# Mutations of a minibinder against a DUF4254 domain-containing protein

The starting design is a 63-residue, three-helix minibinder for which no reliable placement is found on its target, a DUF4254 domain-containing protein from Nocardioidaceae. All structures and binding effects described here are computed predictions, not experimental findings.

Target sequence: MTWNETHERIRIIREVEAAAAADMSGAVPWREEWRPYFDGPVALVAALRSRWQHMCEAQLDVDAGEDAVDDTYARLRRTQAGVLLILRRYAAGTPGAPAVLTLAGPRLSTSLPSRARRLHFRGGPTLPA

Starting design: NRLSPAEKRPVRDNPADAILFAEGAMAVLEEKAKTSKEAARKLEKLKPIYEKRMERFKALLAQ

The two are predicted to dock like this:
């Protein structure tokens, strides 16, 4: 029973996706507070790879032919560029630990399009997760 | 050369990333097809398309 743990893993991955897109160096975004959910940066990269592969498969449309393959690839490529750079640099079997981008301080969600979409304020019980 | 060639080109123009996409998507679909008729039908329709696209990606990589 890990629905709360699942929420935390997804939230961390989204923070990683945002940090990677802002940095674009191929270094793996990392906070030591994530260690209960991902056993180090190597495990985080493996999770990013698995998520990328499932995301690619889930968005393929069987009824759109070759254009669906190209369109899905192009769309995912545009929104996942930072993560793809990480996955390209640290392909399965790459020796050694990945270079990390150590993130400082408590995380805050800044990926929302505007302040109008917030119930991200710090009041109340919706945030401890 | 602080800016990598990948930063100056879209991911679509990088065949290595296209191969990563195609291999990953098909690997997941093949695994799902072992236990899902819906995934097996999807795989049957998509596999020839994937194979054709993979040949193109590999040819671009060889340039």
């Amino acid at each position: 029973m890990t629905w709360n743990e699942t929420h935390e893993r997804i939230r961390i991955i989204r923070e990683v996706e945002a940090a990677a897109a802002a940095d674009m160096s191929g270094a793996v975004p990392w906070r030591e507070e994530w260690r209960p959910y991902f056993d180090g940066p190597v495990a985080l990269v493996a999770a990013l790879r698995s998520r990328w592969q499932h995301m690619c498969e889930a968005q393929l449309d069987v009824d759109a032919g070759e254009d669906a393959v190209d369109d899905t690839y192009a769309r995912l490529r545009r929104t996942q560029a930072g993560v793809l750079l990480i996955l390209r640099r640290y392909a399965a079997g790459t020796p050694g630990a990945p270079a990390v981008l150590t993130l400082a301080g408590p995380r805050l969600s800044t990926s929302l399009p505007s302040r109008a979409r917030r119930l991200h304020f710090r009041g109340g019980p919706t945030l401890p997760a | 050369n602080r800016l990598s060639p990948a930063e100056k080109r879209p991911v679509r123009d990088n065949p290595a990333d296209a191969i990563l996409f195609a291999e990953g998507a098909m690997a997941v679909l093949e695994e799902k097809a072992k236990t899902s008729k819906e995934a097996a039908r999807k795989l049957e329709k998509l596999k020839p398309i994937y194979e054709k696209r993979m040949e193109r990606f590999k040819a671009l990589l060889a340039q």

Each mutant is made from, and compared with, the running best. Residues belong to the binder unless identified as the target's.

## Phe21Met, Met26Phe and Lys42Ser

Phe21 and Met26 in helix 2 and Lys42 in helix 3 have no assignable contacts at the start. The calculation disfavors this mutant. Its placement also remains uncertain, leaving no structural explanation.

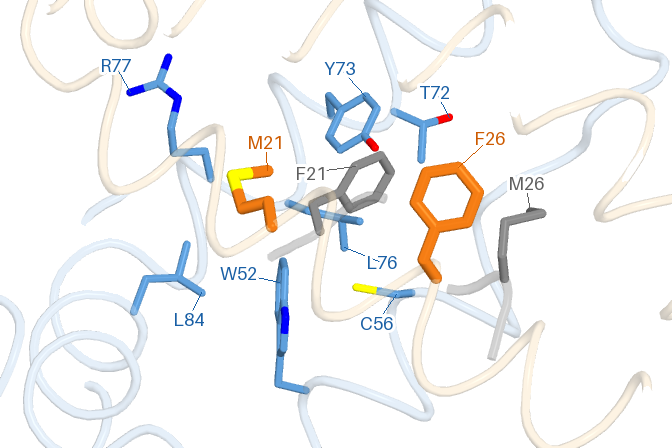
Phe21Met and Met26Phe with target residues including Trp52, Tyr73 and Leu76; old side chains are gray, new ones orange and target residues blue. Here and below, any dashes link polar atoms that lie close in one sampled model; the text follows the consensus of the predictions, so the two can differ.

## Glu7Asp and Lys32Leu

These mutations shorten an acid in helix 1 and remove a charge from helix 2, neither with known partners. Predicted binding is weaker. Again no dependable pose emerges, and the starting design is kept.

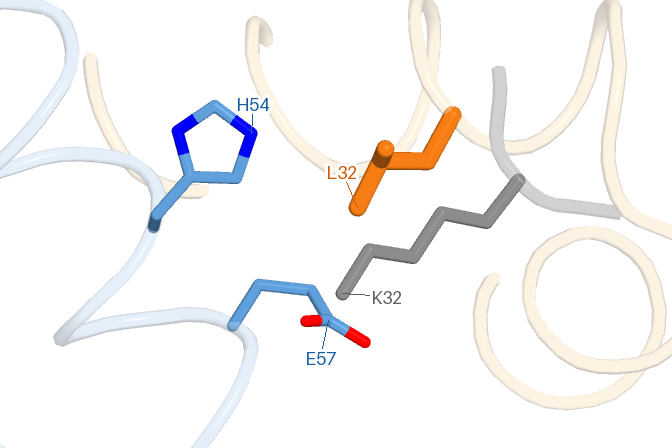
Lys32Leu with target His54 and Glu57.

## Ala16Lys and Arg53Met

Helix 2 gains a positive charge and helix 3 loses one, at positions without established contacts. Predicted binding is much stronger, and this mutant becomes the running best. It adopts a defined pose, with Lys16 against target Arg88 and Met53 against target Tyr73. Methionine plausibly suits that aromatic ring, but the two contributions are not separated.

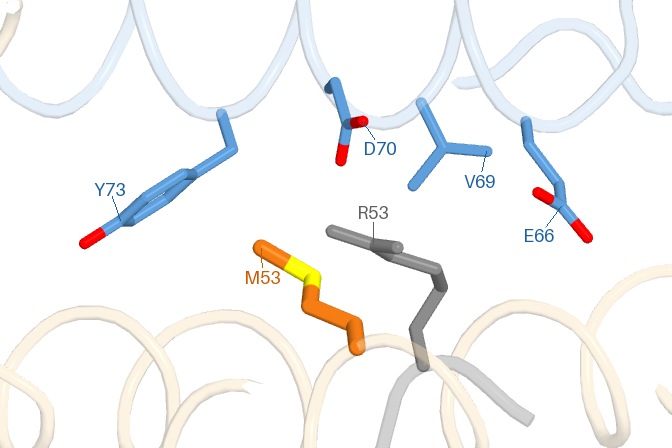
Arg53Met with target Glu66, Val69, Asp70 and Tyr73.

## Lys8Arg, Phe21Tyr and Lys42Asp

Lys8 in helix 1 has no persistent contact. Phe21 nestles among target Trp52, Cys56, Leu60, Val69, Thr72, Tyr73 and Leu76, while Lys42 pairs with target Glu57 and touches target Val62.

The mutant is disfavored by the calculation. Tyr21 loses target Leu60 and Thr72, Asp42 forfeits the salt bridge, and Val11 loses a backbone hydrogen bond to target Arg77. Either a hydroxyl in a nonpolar pocket or an acid near a glutamate could be responsible.

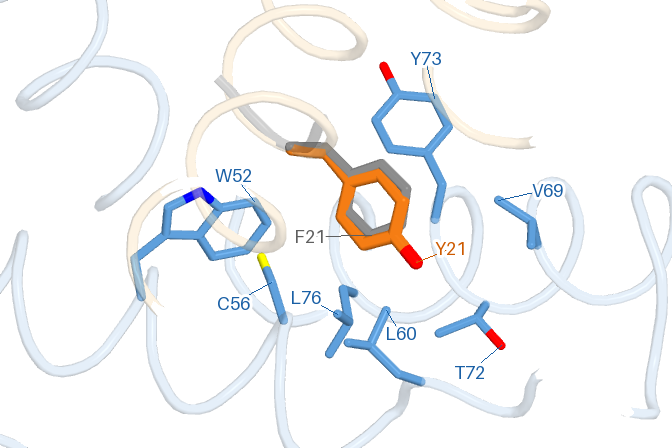
Phe21Tyr with target Trp52, Cys56, Leu60, Thr72 and Tyr73.

## Phe21Asn

Here the ring filling that pocket is exchanged for a small amide. Predicted binding is much weaker, and the defined pose is lost. Asparagine probably offers too little nonpolar surface, suggesting that Phe21 anchors the binder.

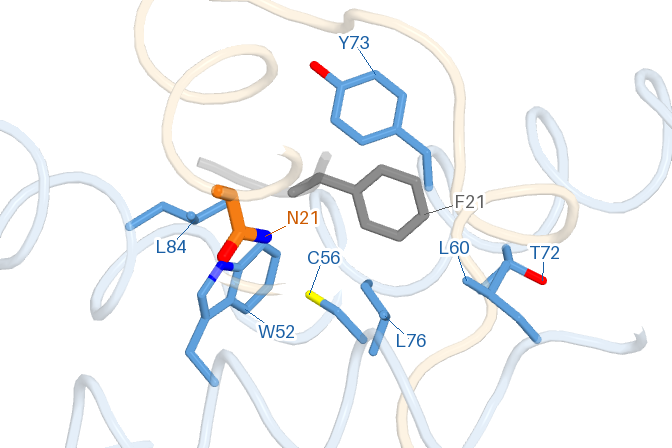
Phe21Asn, superimposed on the earlier pose, with target Trp52, Leu60, Tyr73 and Leu76.

## Arg2Asn, Glu30Lys and Glu55Arg

These positions, in the N-terminal loop, helix 2 and helix 3 respectively, make no lasting target contact. The calculation favors the mutant, and all three mutations are carried forward. The new residues also stay off the target, although Ala25 now meets target Glu57. A more positive binder may complement the target's acidic residues, but direct contacts offer little explanation.

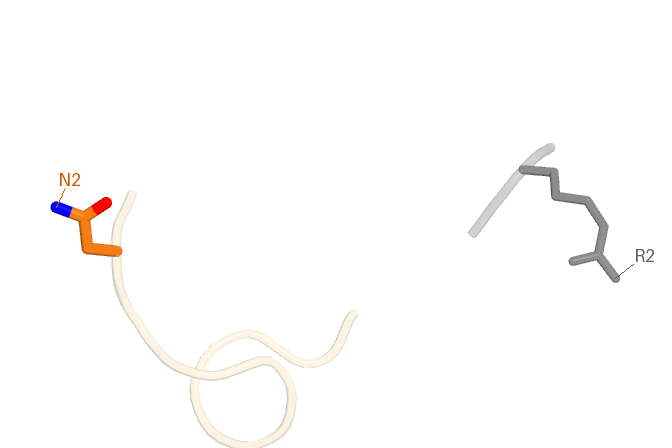
Arg2Asn, with the old binder superimposed on the new pose and no target residue close enough to draw.

## Val11Ala, Arg12Lys and Asp13Asn

At the end of helix 1, Val11 has no stable partner, while Arg12 and the loop residue Asp13 only graze target Arg77. Predicted binding is essentially unchanged, so the running best stays. Lys12 gains a backbone hydrogen bond to target Arg77 and Asn13 a hydrogen bond to target Tyr73, while Ala25 leaves target Glu57. Such polar bonds may do little more than replace bonds to water.

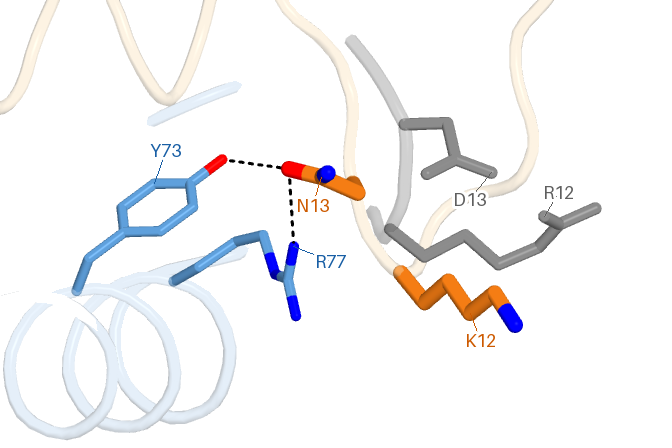
Asp13Asn and Arg12Lys with target Tyr73 and Arg77.

## Ala6Leu, Asn14Trp and Ile49Lys

Ala6 in helix 1 is free of the target, Asn14 in the loop rests on target Arg88, and Ile49 in helix 3 covers target Gly65, Glu66 and Val69. The calculation strongly disfavors this combination and yields no reliable pose. The bulk of tryptophan or the loss of isoleucine's close fit may be the cause.

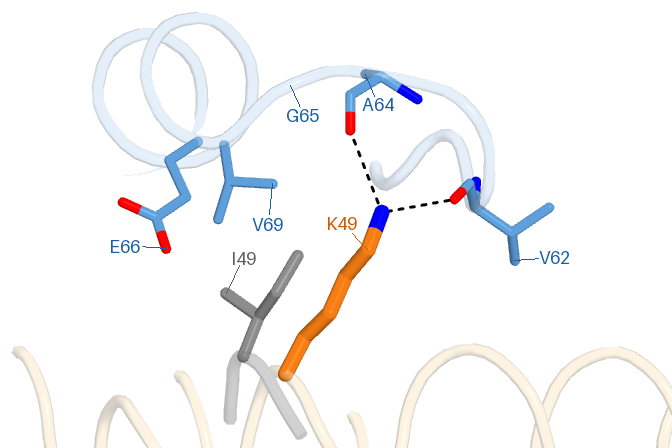
Ile49Lys with target Gly65, Glu66 and Val69.

## Asp17Glu

Asp17 in helix 2 forms salt bridges with target Arg77 and Arg88 and touches target Tyr73 and Leu84. Lengthening it by one methylene weakens predicted binding.

Glu17 keeps the bridge to target Arg77 and hydrogen-bonds to target Tyr73, but loses the other bridge. The pose shifts: despite some new packing, Asn14 and Lys16 leave target Arg88, and Ala18 loses its backbone hydrogen bond to target Tyr73. Reach appears to matter here even when charge is preserved.

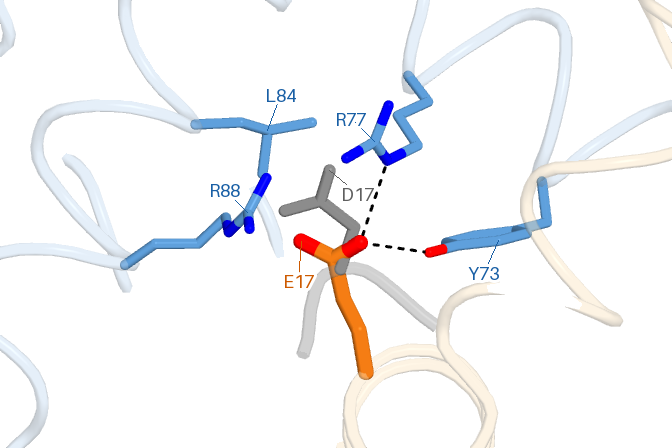
Asp17Glu with target Tyr73, Arg77, Leu84 and Arg88.

## Leu29Tyr

Leu29 in helix 2 lies against target Glu57. With tyrosine in its place, predicted binding is much weaker. Tyr29 still touches that glutamate, but Ala25 no longer does, and Lys42 loses both its salt bridge and its hydrogen bond to it. The ring probably disturbs these neighbors, at a cost that a new bridge from Arg56 to target Asp70 does not repay.

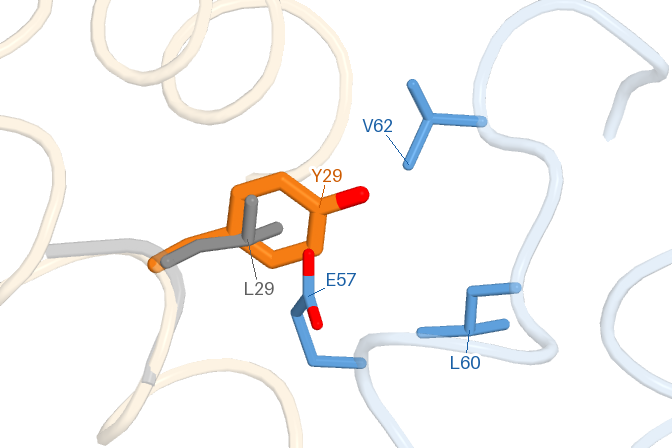
Leu29Tyr with target Glu57, Leu60 and Val62.

## Asp17Asn, Lys42Pro and Ile49Met

Asp17 pairs with target Arg77 and Arg88, Lys42 with target Glu57, and Ile49 sits over target Gly65, Glu66 and Val69. This mutant is strongly disfavored by the calculation and cannot be placed reliably. It removes salt-bridging charges at two sites, and proline may distort helix 3, so no single cause can be assigned.

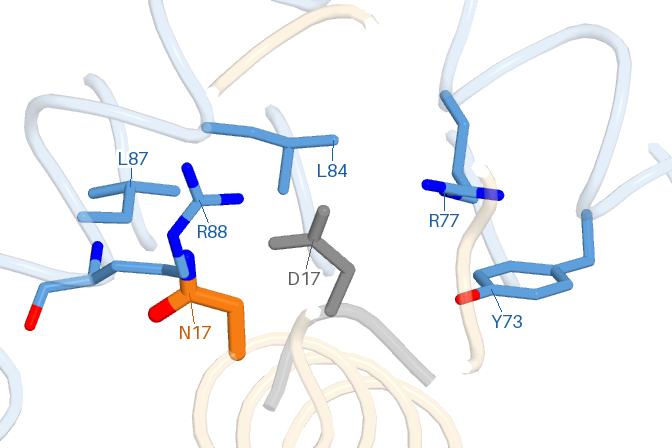
Asp17Asn, superimposed on the earlier pose, with target Tyr73, Arg77 and Arg88.

## Ala18Ile, Leu29Asp and Ile49Phe

Ala18 in helix 2 contacts target Tyr73 through packing and a backbone hydrogen bond; Leu29 meets target Glu57, and Ile49 the patch around target Val69. Predicted binding becomes much weaker, with no well-defined pose. Larger residues at 18 and 49 may crowd the interface, and Asp29 may repel the glutamate.

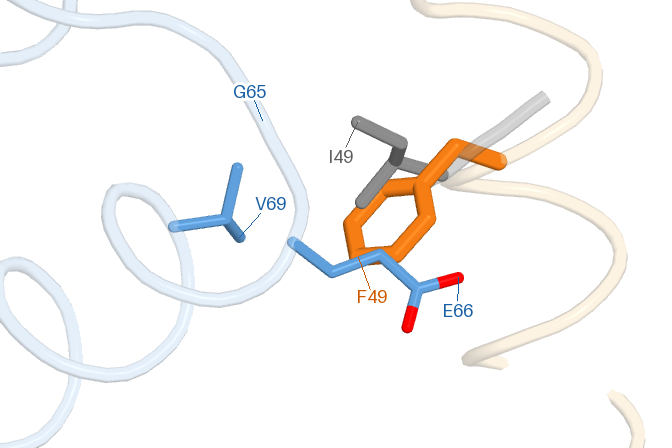
Ile49Phe, superimposed on the earlier pose, with target Gly65, Glu66 and Val69.

## Tyr50Leu

Tyr50 in helix 3 presses against target Leu60 and Val69. Leucine is strongly favored by the calculation, and this mutant becomes the running best. Leu50 only brushes those residues, and Ala25 loses target Glu57, so added contact cannot explain the gain. A smaller side chain without a hydroxyl may let the helices settle more comfortably on this nonpolar surface.

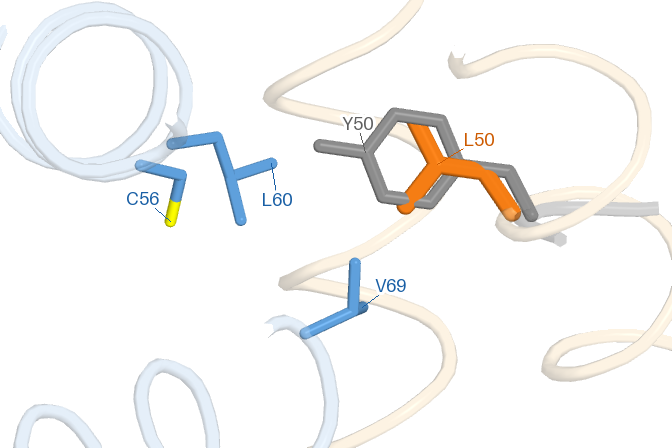
Tyr50Leu with target Cys56, Leu60 and Val69.

## Lys16Ala

This mutation restores the original alanine where Lys16 leans on target Arg88. Predicted binding is about the same, and lysine is retained. Ala16 keeps that contact, and Val11 gains a backbone hydrogen bond to target Arg77. The long, charged side chain seems dispensable in this background.

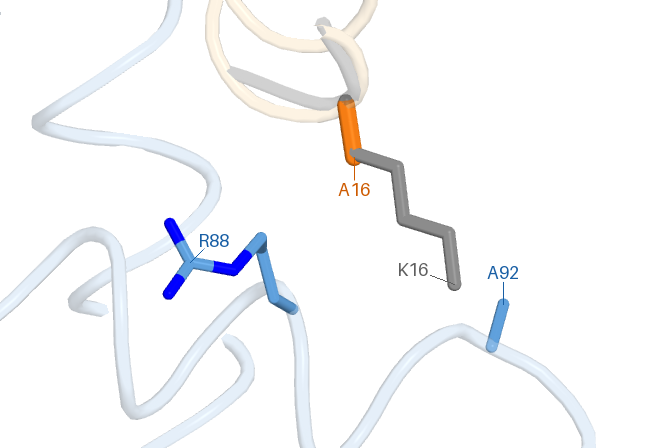
Lys16Ala with target Arg88 and Ala92.

## Phe21Leu and Leu46Val

Phe21 fills the target's nonpolar pocket, and Leu46 in helix 3 touches target Leu60. Shrinking both gives weaker predicted binding. Val46 adds target Val62, but Leu21 no longer reaches target Leu60 or Leu76, and a shift in pose separates Ala18 from target Tyr73. An underfilled pocket is a plausible cause, although Val46 may contribute.

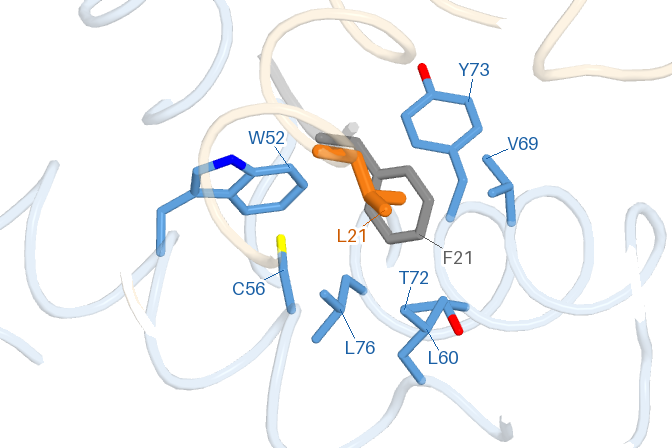
Phe21Leu with target Trp52, Leu60, Tyr73 and Leu76.

## Met53Phe

Met53 rests on target Tyr73. The calculation shows no clear preference for phenylalanine, so methionine stays. Phe53 also reaches target Val69, and Leu50 and Ala25 gain packing, but Leu46 loses target Leu60. Contacts seem to be redistributed without net benefit.

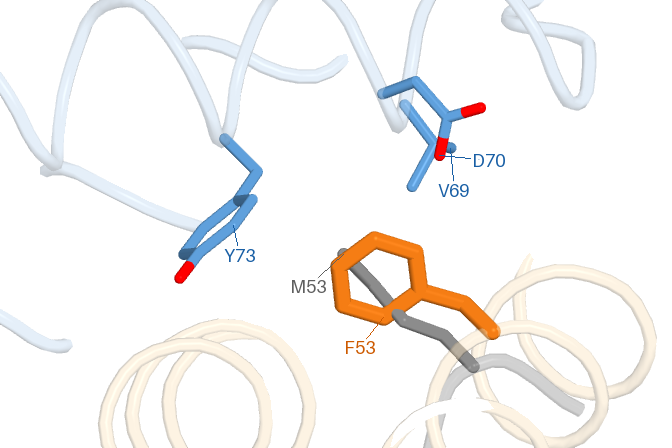
Met53Phe with target Val69, Asp70 and Tyr73.

## Asn14Asp and Met53Arg

Asn14 lies against target Arg88, and Met53 against target Tyr73. Introducing charges at both leaves predicted binding roughly level, and neither mutation is kept. Asp14 forms a salt bridge with target Arg88, while Arg53 forms one with target Asp70 and touches target Val69 and Tyr73. The cost of shedding water may offset these pairs. Since the original arginine is accommodated here, the earlier gain with Ala16Lys and Arg53Met may depend on context.

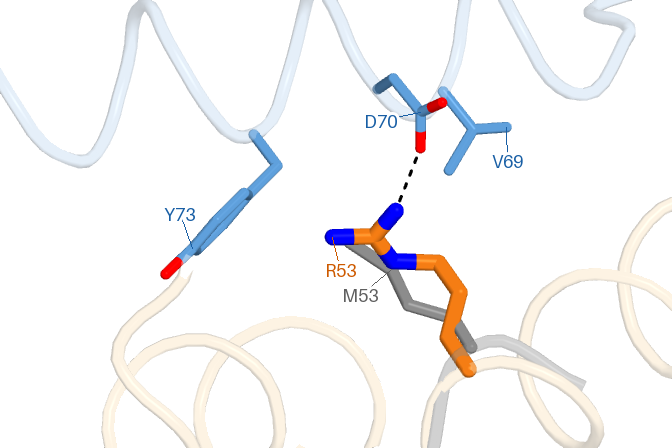
Met53Arg with target Val69, Asp70 and Tyr73.

## Overall best design

The best design carries Arg2Asn, Ala16Lys, Glu30Lys, Tyr50Leu, Arg53Met and Glu55Arg. Its predicted binding is much stronger than the starting design's, and its interface is modelled with confidence.

Final sequence: NNLSPAEKRPVRDNPKDAILFAEGAMAVLKEKAKTSKEAARKLEKLKPILEKMMRRFKALLAQ

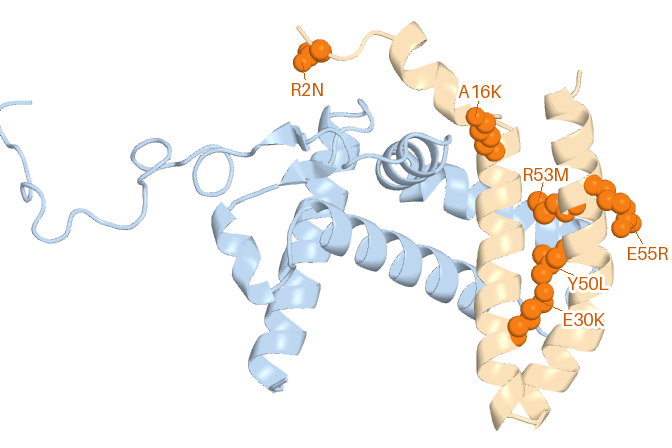
The final complex, with the target pale blue, the binder pale orange and side chains that differ from the start as orange spheres.

## What the target wants from a binder

The predictions favor helices 2 and 3 lying across a nonpolar patch rimmed with charges. At its center, they prefer phenylalanine at 21, in the pocket lined by target Trp52, Leu60, Tyr73 and Leu76. Ala18, Leu20, Leu46 and Ile49 supply surrounding packing, although none is mutated alone. Leucine is much preferred to tyrosine at both 29 and 50.

Around the rim, the favored design places a short acid, Asp17, by the target's arginines. Lys32 and Lys42 pair with target Glu57, and Lys45, Lys52 and Arg56 with target Asp63, Glu66 and Asp70, respectively. Positions 16 and 53 are more permissive, accepting lysine or alanine at the former and several long or large side chains at the latter.

The calculations argue against a small polar residue at 21, a longer acid at 17 and tyrosine at 29 or 50. With less certainty, they also discourage replacing Lys42 or Ile49. They favor preserving the fit of the central residues over simply adding polar contacts at the edge.